Student: What surface does the binder cover? The target is a transport-associated protein from Thermincola, or possibly one domain of it.

Target sequence: MTKDEQIKNDIVDQLEAAGLSKTADINIDVANGAVTLYGMVDVLAEKWMAGELARQVSGVTGVDNSLTVAMDRPVTDAQIYAAVEERFRRHPLLDLHDIEIGVHDGVVYLEGNVASLAQANTALESAAKVYGVKNVVNHLKIGAPDLVRDEATLVNNIETALAHNTVVNPGTIRVETENNKVRLSGYVKNPGQAEVVERIVSQVPGVGEIENNLTCDEIQ

Starting minibinder: MNLALARFGGDPELKEAYQSFYEEAEERVSEIFEEYGFDEDDVEDLLEEMLDDVYWKFLGESNEDLEEVMEKILELFEKKAESMAQ

The two are predicted to dock like this:
């Protein structure tokens, strides 16, 4: 089995685990680690998820996400707004008072202040699950400056959050910060664990951006 | 579609542990919503979509065990059910 065939199989496995193989028509080409995704998905969130899952597979050098989002049923901006607003209102982790929603030509604009990167990501993903959404523009601001001011404290809080769970091994993960940007490097058992680490870190107050360089390639 | 389960692909022990916990949480949250007058169809999409987000929030904040995570999940969803019933 070639390296590219193994990469394709690993991507197929991730898409099947995500349920995307049942709800979407996704095709995968791999050449020298360069992945092309094409086909059709029902909503923007599925396109984003497919790209992210592919990017996390060991050996992938880049992803060309050419998936088409289905637009065969017309919806108005007002209908999109109402659907996004309803999703935000129902979500136990979001406060609709913190987020202003705009919709223009199928593009959703999110503005306001949220408590964490995780809340911002939740809002973006929830909006991307609405049929007819072509794109989501993120103008959300993360956290108050007075939550965490000291980089050593931020690193400690991140390492503590990673150590509190039983899902990942924090001993193989390196955390570095520059202001509110967090760089993650080191080794995890599989791409799913790289995402778990990112999710845990995104909850930590003071984290505004994550650069996830975790890999499954290194032997520990 | 259960996106949380997808993210554990390739780690069967972790996937099994999460799946068992998630199924229990889904059942108990469903029972809470029924007590506030909602039926399964009223909340199915909410549970399927939002339970995963809530799980990951509390797992990242948890001191150490899934029972504590479960208690936090149930408390949050009960508040949400109460709010929606008004």
């Amino acid at each position: 089995m070639t390296k590219d065939e193994q990469i394709k199989n690993d991507i197929v496995d991730q898409l099947e685990a995500a349920g995307l193989s049942k709800t979407a028509d996704i095709n995968i080409d791999v050449a020298n680690g360069a992945v092309t995704l094409y086909g059709m998905v029902d909503v923007l969130a599925e396109k984003w998820m497919a790209g992210e899952l592919a990017r996390q597979v060991s050996g992938v050098t880049g992803v060309d996400n050419s998936l088409t989002v289905a637009m065969d049923r017309p919806v108005t901006d007002a209908q999109i707004y109402a659907a996004v607003e309803e999703r935000f209102r129902r979500h136990p982790l979001l406060d609709l008072h913190d987020i202003e929603i705009g919709v223009h030509d199928g593009v959703v604009y999110l503005e306001g202040n949220v408590a964490s990167l995780a809340q911002a990501n939740t809002a973006l993903e929830s909006a991307a699950k609405v049929y007819g959404v072509k794109n989501v523009v993120n103008h959300l601001k993360i956290g108050a400056p007075d939550l965490v001011r000291d980089e050593a404290t931020l690193v400690n809080n991140i390492e503590t959050a990673l150590a509190h769970n039983t899902v990942v091994n924090p001993g193989t993960i390196r955390v570095e910060t520059e202001n509110n940007k967090v760089r993650l490097s080191g080794y995890v058992k599989n791409p799913g664990q790289a995402e778990v680490v990112e999710r845990i870190v995104s909850q930590v107050p003071g984290v505004g951006e994550i650069e996830n360089n975790l890999t499954c390639d290194e032997i520990q | 579609m259960n996106l949380a389960l997808a993210r554990f692909g390739g780690d069967p022990e972790l996937k099994e542990a999460y799946q068992s916990f998630y199924e229990e949480a889904e059942e108990r949250v469903s029972e809470i919503f029924e007590e506030y007058g909602f039926d399964e169809d009223d909340v199915e999409d909410l549970l399927e979509e939002m339970l995963d987000d809530v799980y990951w929030k509390f797992l990242g904040e948890s001191n150490e065990d899934l029972e504590e995570v479960m208690e936090k999940i149930l408390e949050l969803f009960e508040k949400k059910a109460e709010s929606m019933a008004q």

Tutor: It covers several helices and loops. The binder's third and fourth helices meet the target's R90, H91, P92 and L93, while its N-terminal region reaches A18, M49, V167 and V196. Charged target residues, including R87, E195 and R199, lie alongside. All structures and binding effects here are computed, not measured. Each variant is compared with the reference, the best design so far.

Student: What happens with D45->G and L46->S? The binder's D45 grazes the target's R90, and L46 rests against it.

Tutor: Predicted binding is about the same, so the reference stays. G45 has no steady contact, S46 only skims R90, and the binder shifts, losing some N-terminal contacts. A large side chain at 46 seems dispensable.

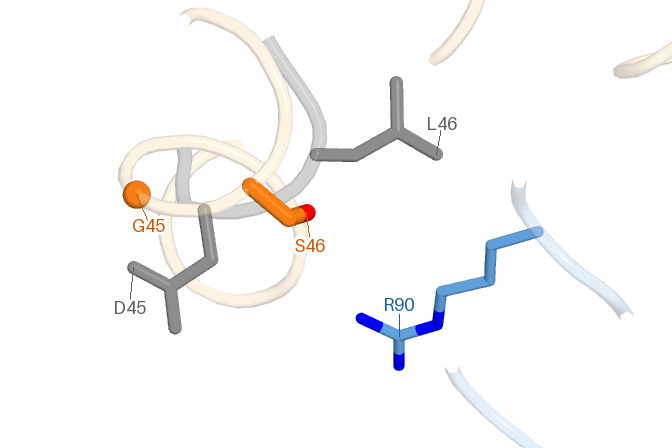
D45->G and L46->S beside R90, with old side chains gray, new ones orange and target residues blue. These views use one predicted model apiece and draw its polar contacts as dashes; the text counts only contacts that most of the models share.

Student: And R7->Q with F8->Y? R7 forms a salt bridge with the target's E195 but sits near the like-charged R199, while F8 touches V167 and V196.

Tutor: The pair leaves predicted binding essentially unchanged and is not kept. Q7 lies against G192 and E195, and Y8 retains V167. Losing the salt bridge may be offset by relieving repulsion from R199.

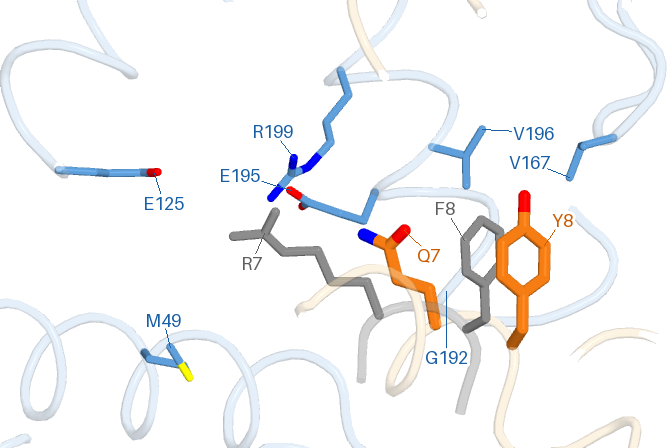
R7->Q and F8->Y near the target's V167, E195, V196 and R199.

Student: What about L3->Y and L14->R? These leucines touch the target's M49 and V167, respectively.

Tutor: This is an equally good predicted binder, so the reference stands. Y3 reaches M49, E195 and R199, and R14 trades its hydrophobic contact for a hydrogen bond to the backbone of T166. The broader reach brings no evident benefit.

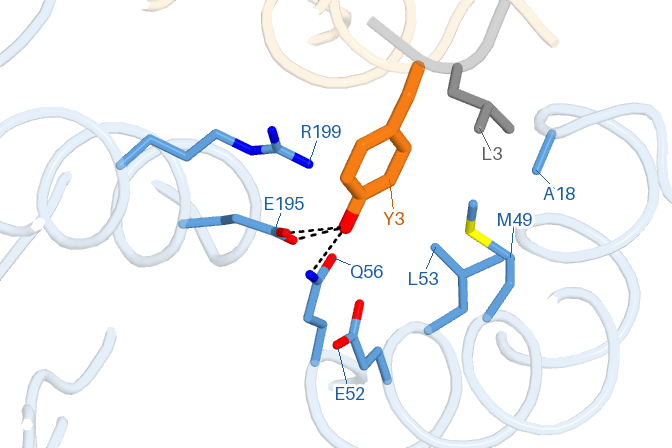
L3->Y near the target's M49, E195 and R199.

Student: Suppose we take M1->I and D53->M. M1 covers the target's A18, G19 and L20. D53 hydrogen-bonds to H91 and pairs with R199, though the acidic E125 is close.

Tutor: They are predicted to weaken binding greatly and are dropped. No reliable bound arrangement emerges. Methionine cannot reproduce the aspartate's polar interactions, a plausible cause, but I1 may contribute.

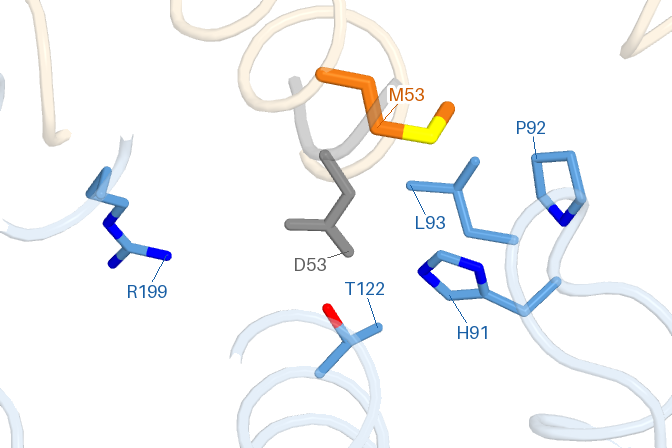
D53->M with the target's H91, P92, L93, T122 and R199.

Student: How about K80->N and M84->L? K80 touches the target's R90 and P92 and hydrogen-bonds to the backbone of R89. M84 has no consistent partner.

Tutor: That is a better predicted binder, and it becomes the reference. N80 hydrogen-bonds to the backbone of R90 while retaining P92, and L84 settles against R90. The binder's E49 also gains a hydrogen bond to S126. Removing a positive charge beside arginines may help, as may the leucine's packing, but their effects are not separated.

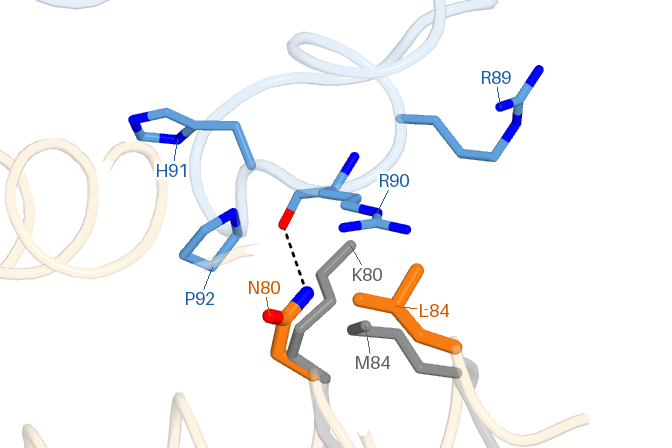
K80->N and M84->L beside the target's R89, R90, H91 and P92.

Student: What do M50->S and N63->K do? M50 spans the target's R90, H91 and P92, while N63 brushes H164.

Tutor: Together they are predicted to strengthen binding, and both are carried forward. S50 keeps H91 and P92, and K63 rests against H164. A small polar residue may fit more comfortably against the H91 loop, though either replacement could be responsible.

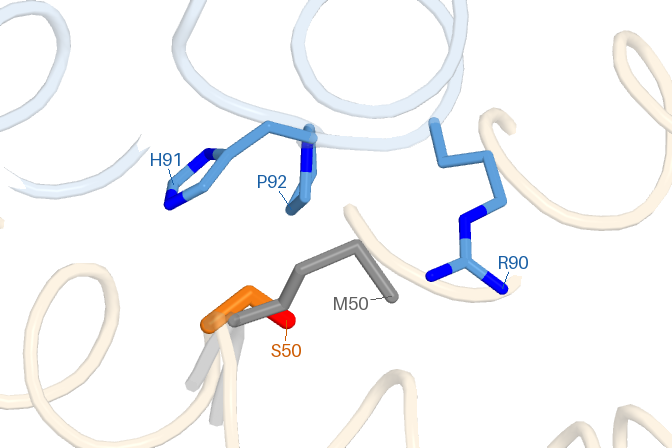
M50->S beside the target's R90, H91 and P92.

Student: Consider D52->L, L76->V and L84->I. In the reference, D52 forms a salt bridge with the target's R199, L76 touches P92, and L84 touches R90.

Tutor: The result is a poorer predicted binder, so none is kept. L52 finds no stable partner, the shorter V76 hardly reaches P92 and L93, and I84 still meets R90. The lost charge pair and looser packing are both plausible causes.

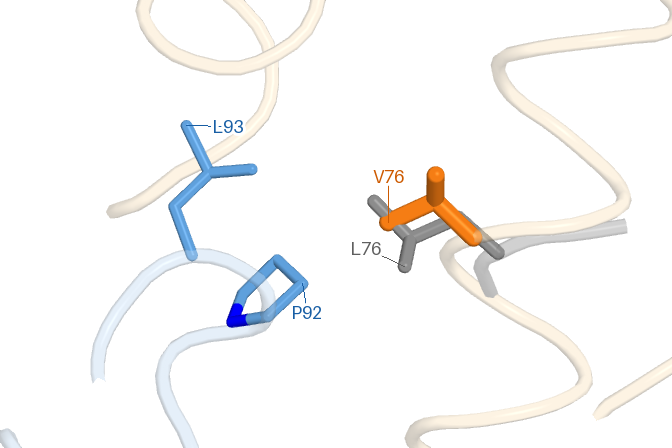
L76->V beside the target's P92 and L93.

Student: And M1->L with A6->S? M1 now lies over the target's A17, A18 and G19, and A6 grazes Q14 and L53.

Tutor: Predicted binding hardly moves, and the reference stays. L1 makes no lasting contact, and S6 only brushes Q56. The methionine's contacts therefore seem to matter little, which points more toward D53->M in the earlier pair.

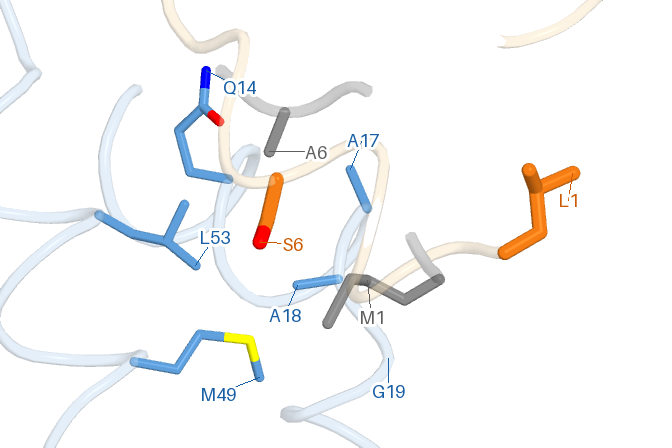
M1->L and A6->S near the target's Q14, A17, A18, G19 and L53.

Student: What of D42->N and K63->Q? D42 just reaches the target's R90, and K63 lies against H164.

Tutor: They make no appreciable difference to predicted binding and are set aside. N42 hydrogen-bonds through its backbone to R90, while Q63 only skims H164. Lysine appears optional at 63, hinting that S50 mattered more when the two arrived together.

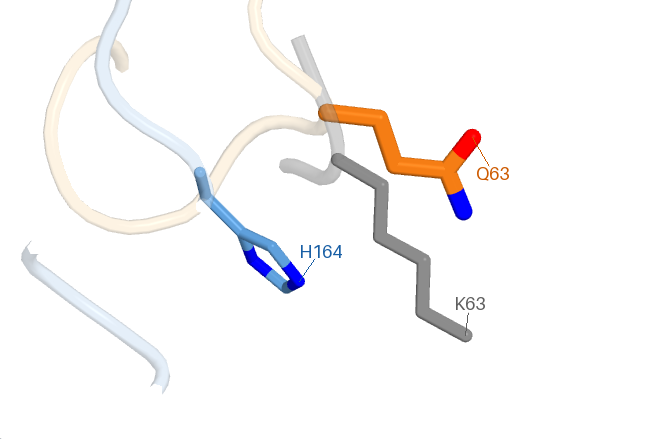
K63->Q beside the target's H164.

Student: How do M1->F and F77->I fare? M1 touches the target's A17 through G19, and F77 sits against P92.

Tutor: This is a much poorer predicted binder and is discarded. Neither new residue holds a contact. Aromatic rings pack well against proline, and M1->L lost its contacts without evident cost, so I suspect the missing ring at 77. A harmful effect of F1 remains possible.

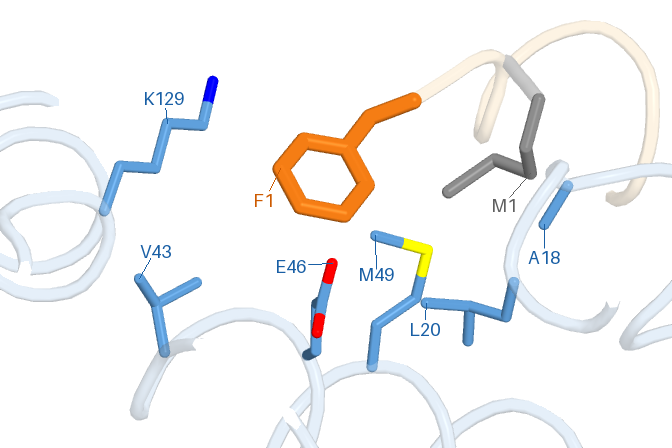
M1->F near the target's A18, L20 and M49, with the old binder laid onto the new pose.

Student: What about K57->P and L59->F? K57 contacts the target's L93 and Q203, and L59 contacts V167.

Tutor: Predicted binding weakens sharply, so the reference is retained. The binder has no dependable placement. Proline lacks the backbone NH needed for helical hydrogen bonding and probably distorts the third helix, though the bulkier F59 could also interfere.

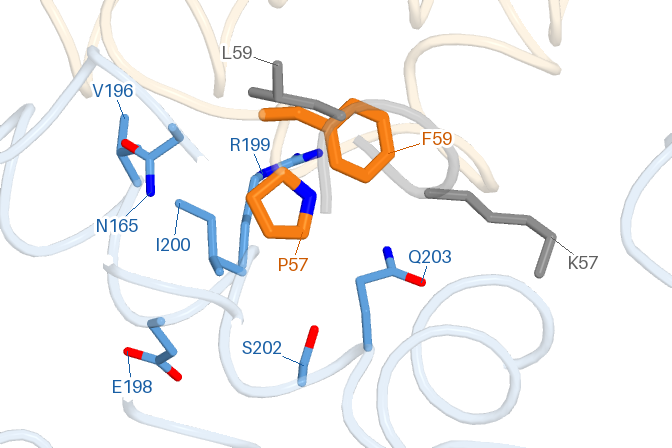
K57->P and L59->F near the target's V196, R199, I200 and Q203, with the variant laid onto the earlier design's pose.

Student: Take R7->K and S50->A. R7 now pairs with the target's E52 and E195, and S50 touches H91 and P92.

Tutor: These replacements are predicted to weaken binding severely and are not adopted. The binder shifts, K7 has no steady partner, and A50 meets P92 and L93. The binder's D53 loses H91, and K57 loses L93. Since R7->Q was tolerated, serine's hydroxyl may matter, but that was an earlier reference, and no S50 hydrogen bond is evident.

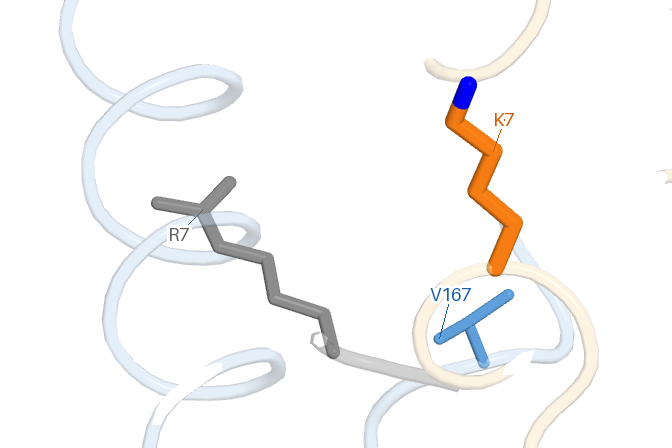
R7->K with the target's V167, the old binder laid onto the new pose.

Student: And S50->Y with L76->M? Both old residues touch the target's P92, and S50 also meets H91.

Tutor: The variant is a poorer predicted binder, leaving the reference in place. Y50 adds contact with R90 and a hydrogen bond to the backbone of R87, while M76 reaches P92 and L93. These richer contacts do not explain the decline.

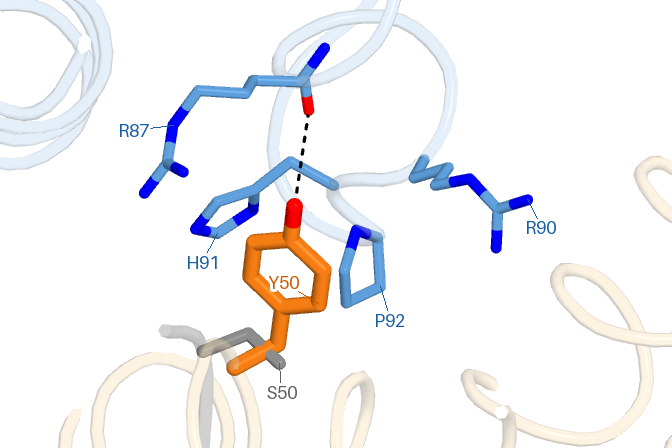
S50->Y among the target's R87, R90, H91 and P92.

Student: What happens with A6->I, G10->Q and S50->L? A6 lightly touches the target's Q14 and L53, G10 grazes N190, and S50 lies against H91 and P92.

Tutor: They give a far poorer predicted binder, with no trustworthy docked structure, and are dropped. All three add bulk, so crowding is possible, as is a strained loop without glycine. No single replacement can be blamed.

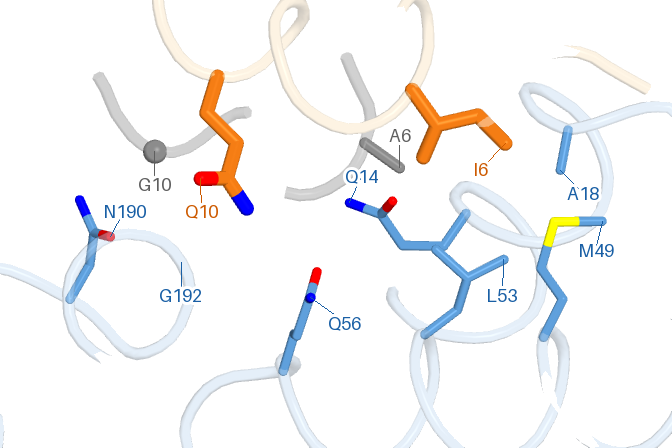
A6->I and G10->Q near the target's Q14, A18, L53 and N190.

Student: How about G60->A, E64->N and F77->Y? G60 skims the target's H164, E64 touches T166, and F77 touches P92.

Tutor: This combination is predicted to strengthen binding and becomes the reference. A60 nestles against I200 and Q203, N64 hydrogen-bonds to both the backbone and side chain of T166, and Y77 keeps a ring against P92. Alanine also favors a helix more than glycine does. Any of these could contribute.

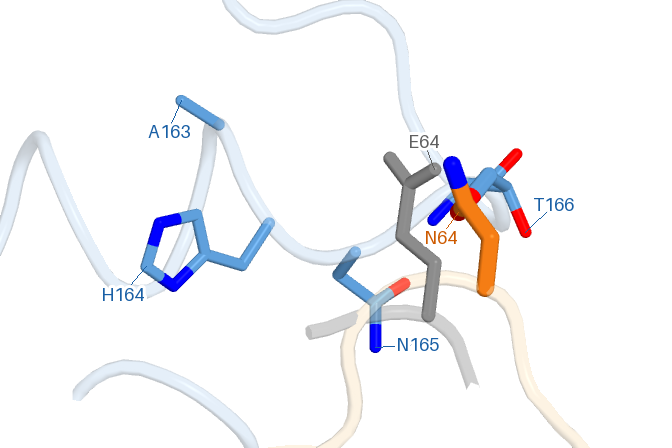
E64->N beside the target's H164, N165 and T166.

Student: What do L46->M and L84->Y do? Both leucines lean on the target's R90.

Tutor: They are predicted to weaken binding, so both leucines stay. M46 scarcely reaches R90. Y84 touches R89 and R90 and hydrogen-bonds to E86, but the binder's N64 and N80 lose their hydrogen bonds to the target backbone. Since position 46 tolerated serine, the large tyrosine may be unsettling the fit.

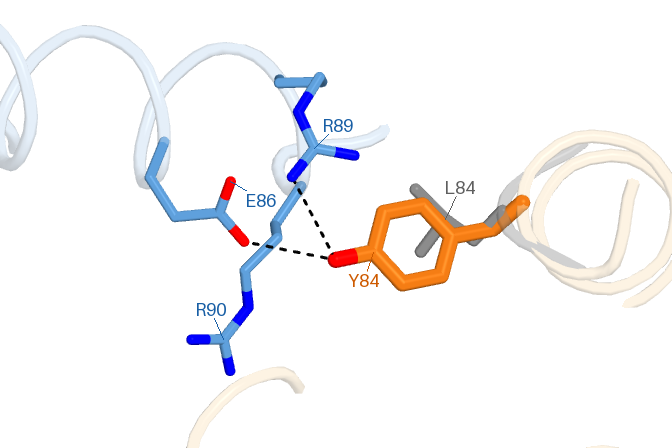
L84->Y beside the target's E86, R89 and R90.

Student: And L3->E with L46->I? L3 contacts the target's M49, and L46 contacts R90.

Tutor: Predicted binding stays level, and neither is kept. E3 retains M49 and adds a salt bridge to K129, while I46 still meets R90. The new charge pair may only repay the cost of shedding water.

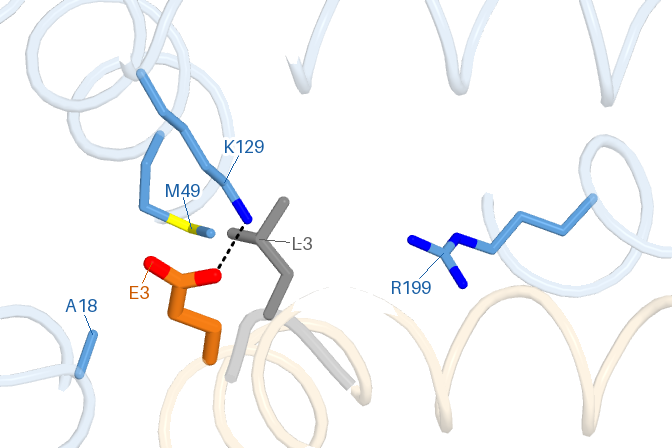
L3->E near the target's M49 and K129.

Student: What about D45->A and N64->T? D45 grazes the target's R90, and N64 hydrogen-bonds to T166.

Tutor: This is a comparable predicted binder, so the reference holds. A45 has no regular contact. T64 touches N165 and T166, and its backbone hydrogen-bonds to that of H164. This target loop seems to accept more than one polar arrangement.

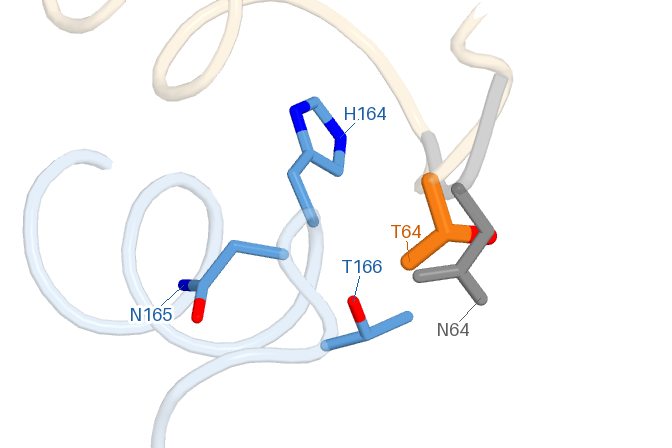
N64->T beside the target's H164, N165 and T166.

Student: Which design is best overall?

Tutor: The one carrying M50->S, G60->A, N63->K, E64->N, F77->Y, K80->N and M84->L. It is a far better predicted binder than the start, with a confidently modelled interface.

Final sequence: MNLALARFGGDPELKEAYQSFYEEAEERVSEIFEEYGFDEDDVEDLLEESLDDVYWKFLAESKNDLEEVMEKILELYEKNAESLAQ

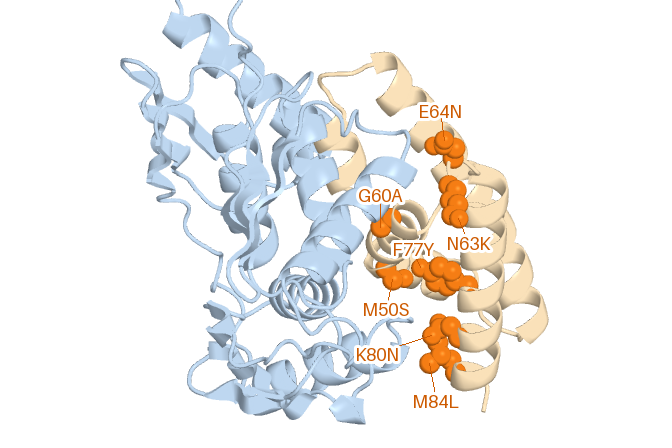
The final complex, with the target pale blue, the binder pale orange and side chains that differ from the start as orange spheres.

Student: So what does this target want from a binder?

Tutor: The predictions favor a close fit around the target's R90 through L93. On the binder, that means serine at 50, aspartate at 53 bonding to H91, leucine at 76 and an aromatic ring at 77 against P92, and asparagine at 80 with leucine at 84 beside R90.

Elsewhere they favor D52 paired with the target's R199, alanine at 60 against I200, and a small polar residue at 64 beside T166. The binder's W56 covers V196 and R199, though it is never varied. Positions 3, 45, 46 and 63 look permissive.

They disfavor proline in the third helix, hydrophobic replacements for D52 or D53, losing the ring at 77, tyrosine at 84, and alanine, leucine or tyrosine in place of S50. Every variant combines replacements, so these individual preferences are inferences, and extra contacts alone do not ensure stronger predicted binding.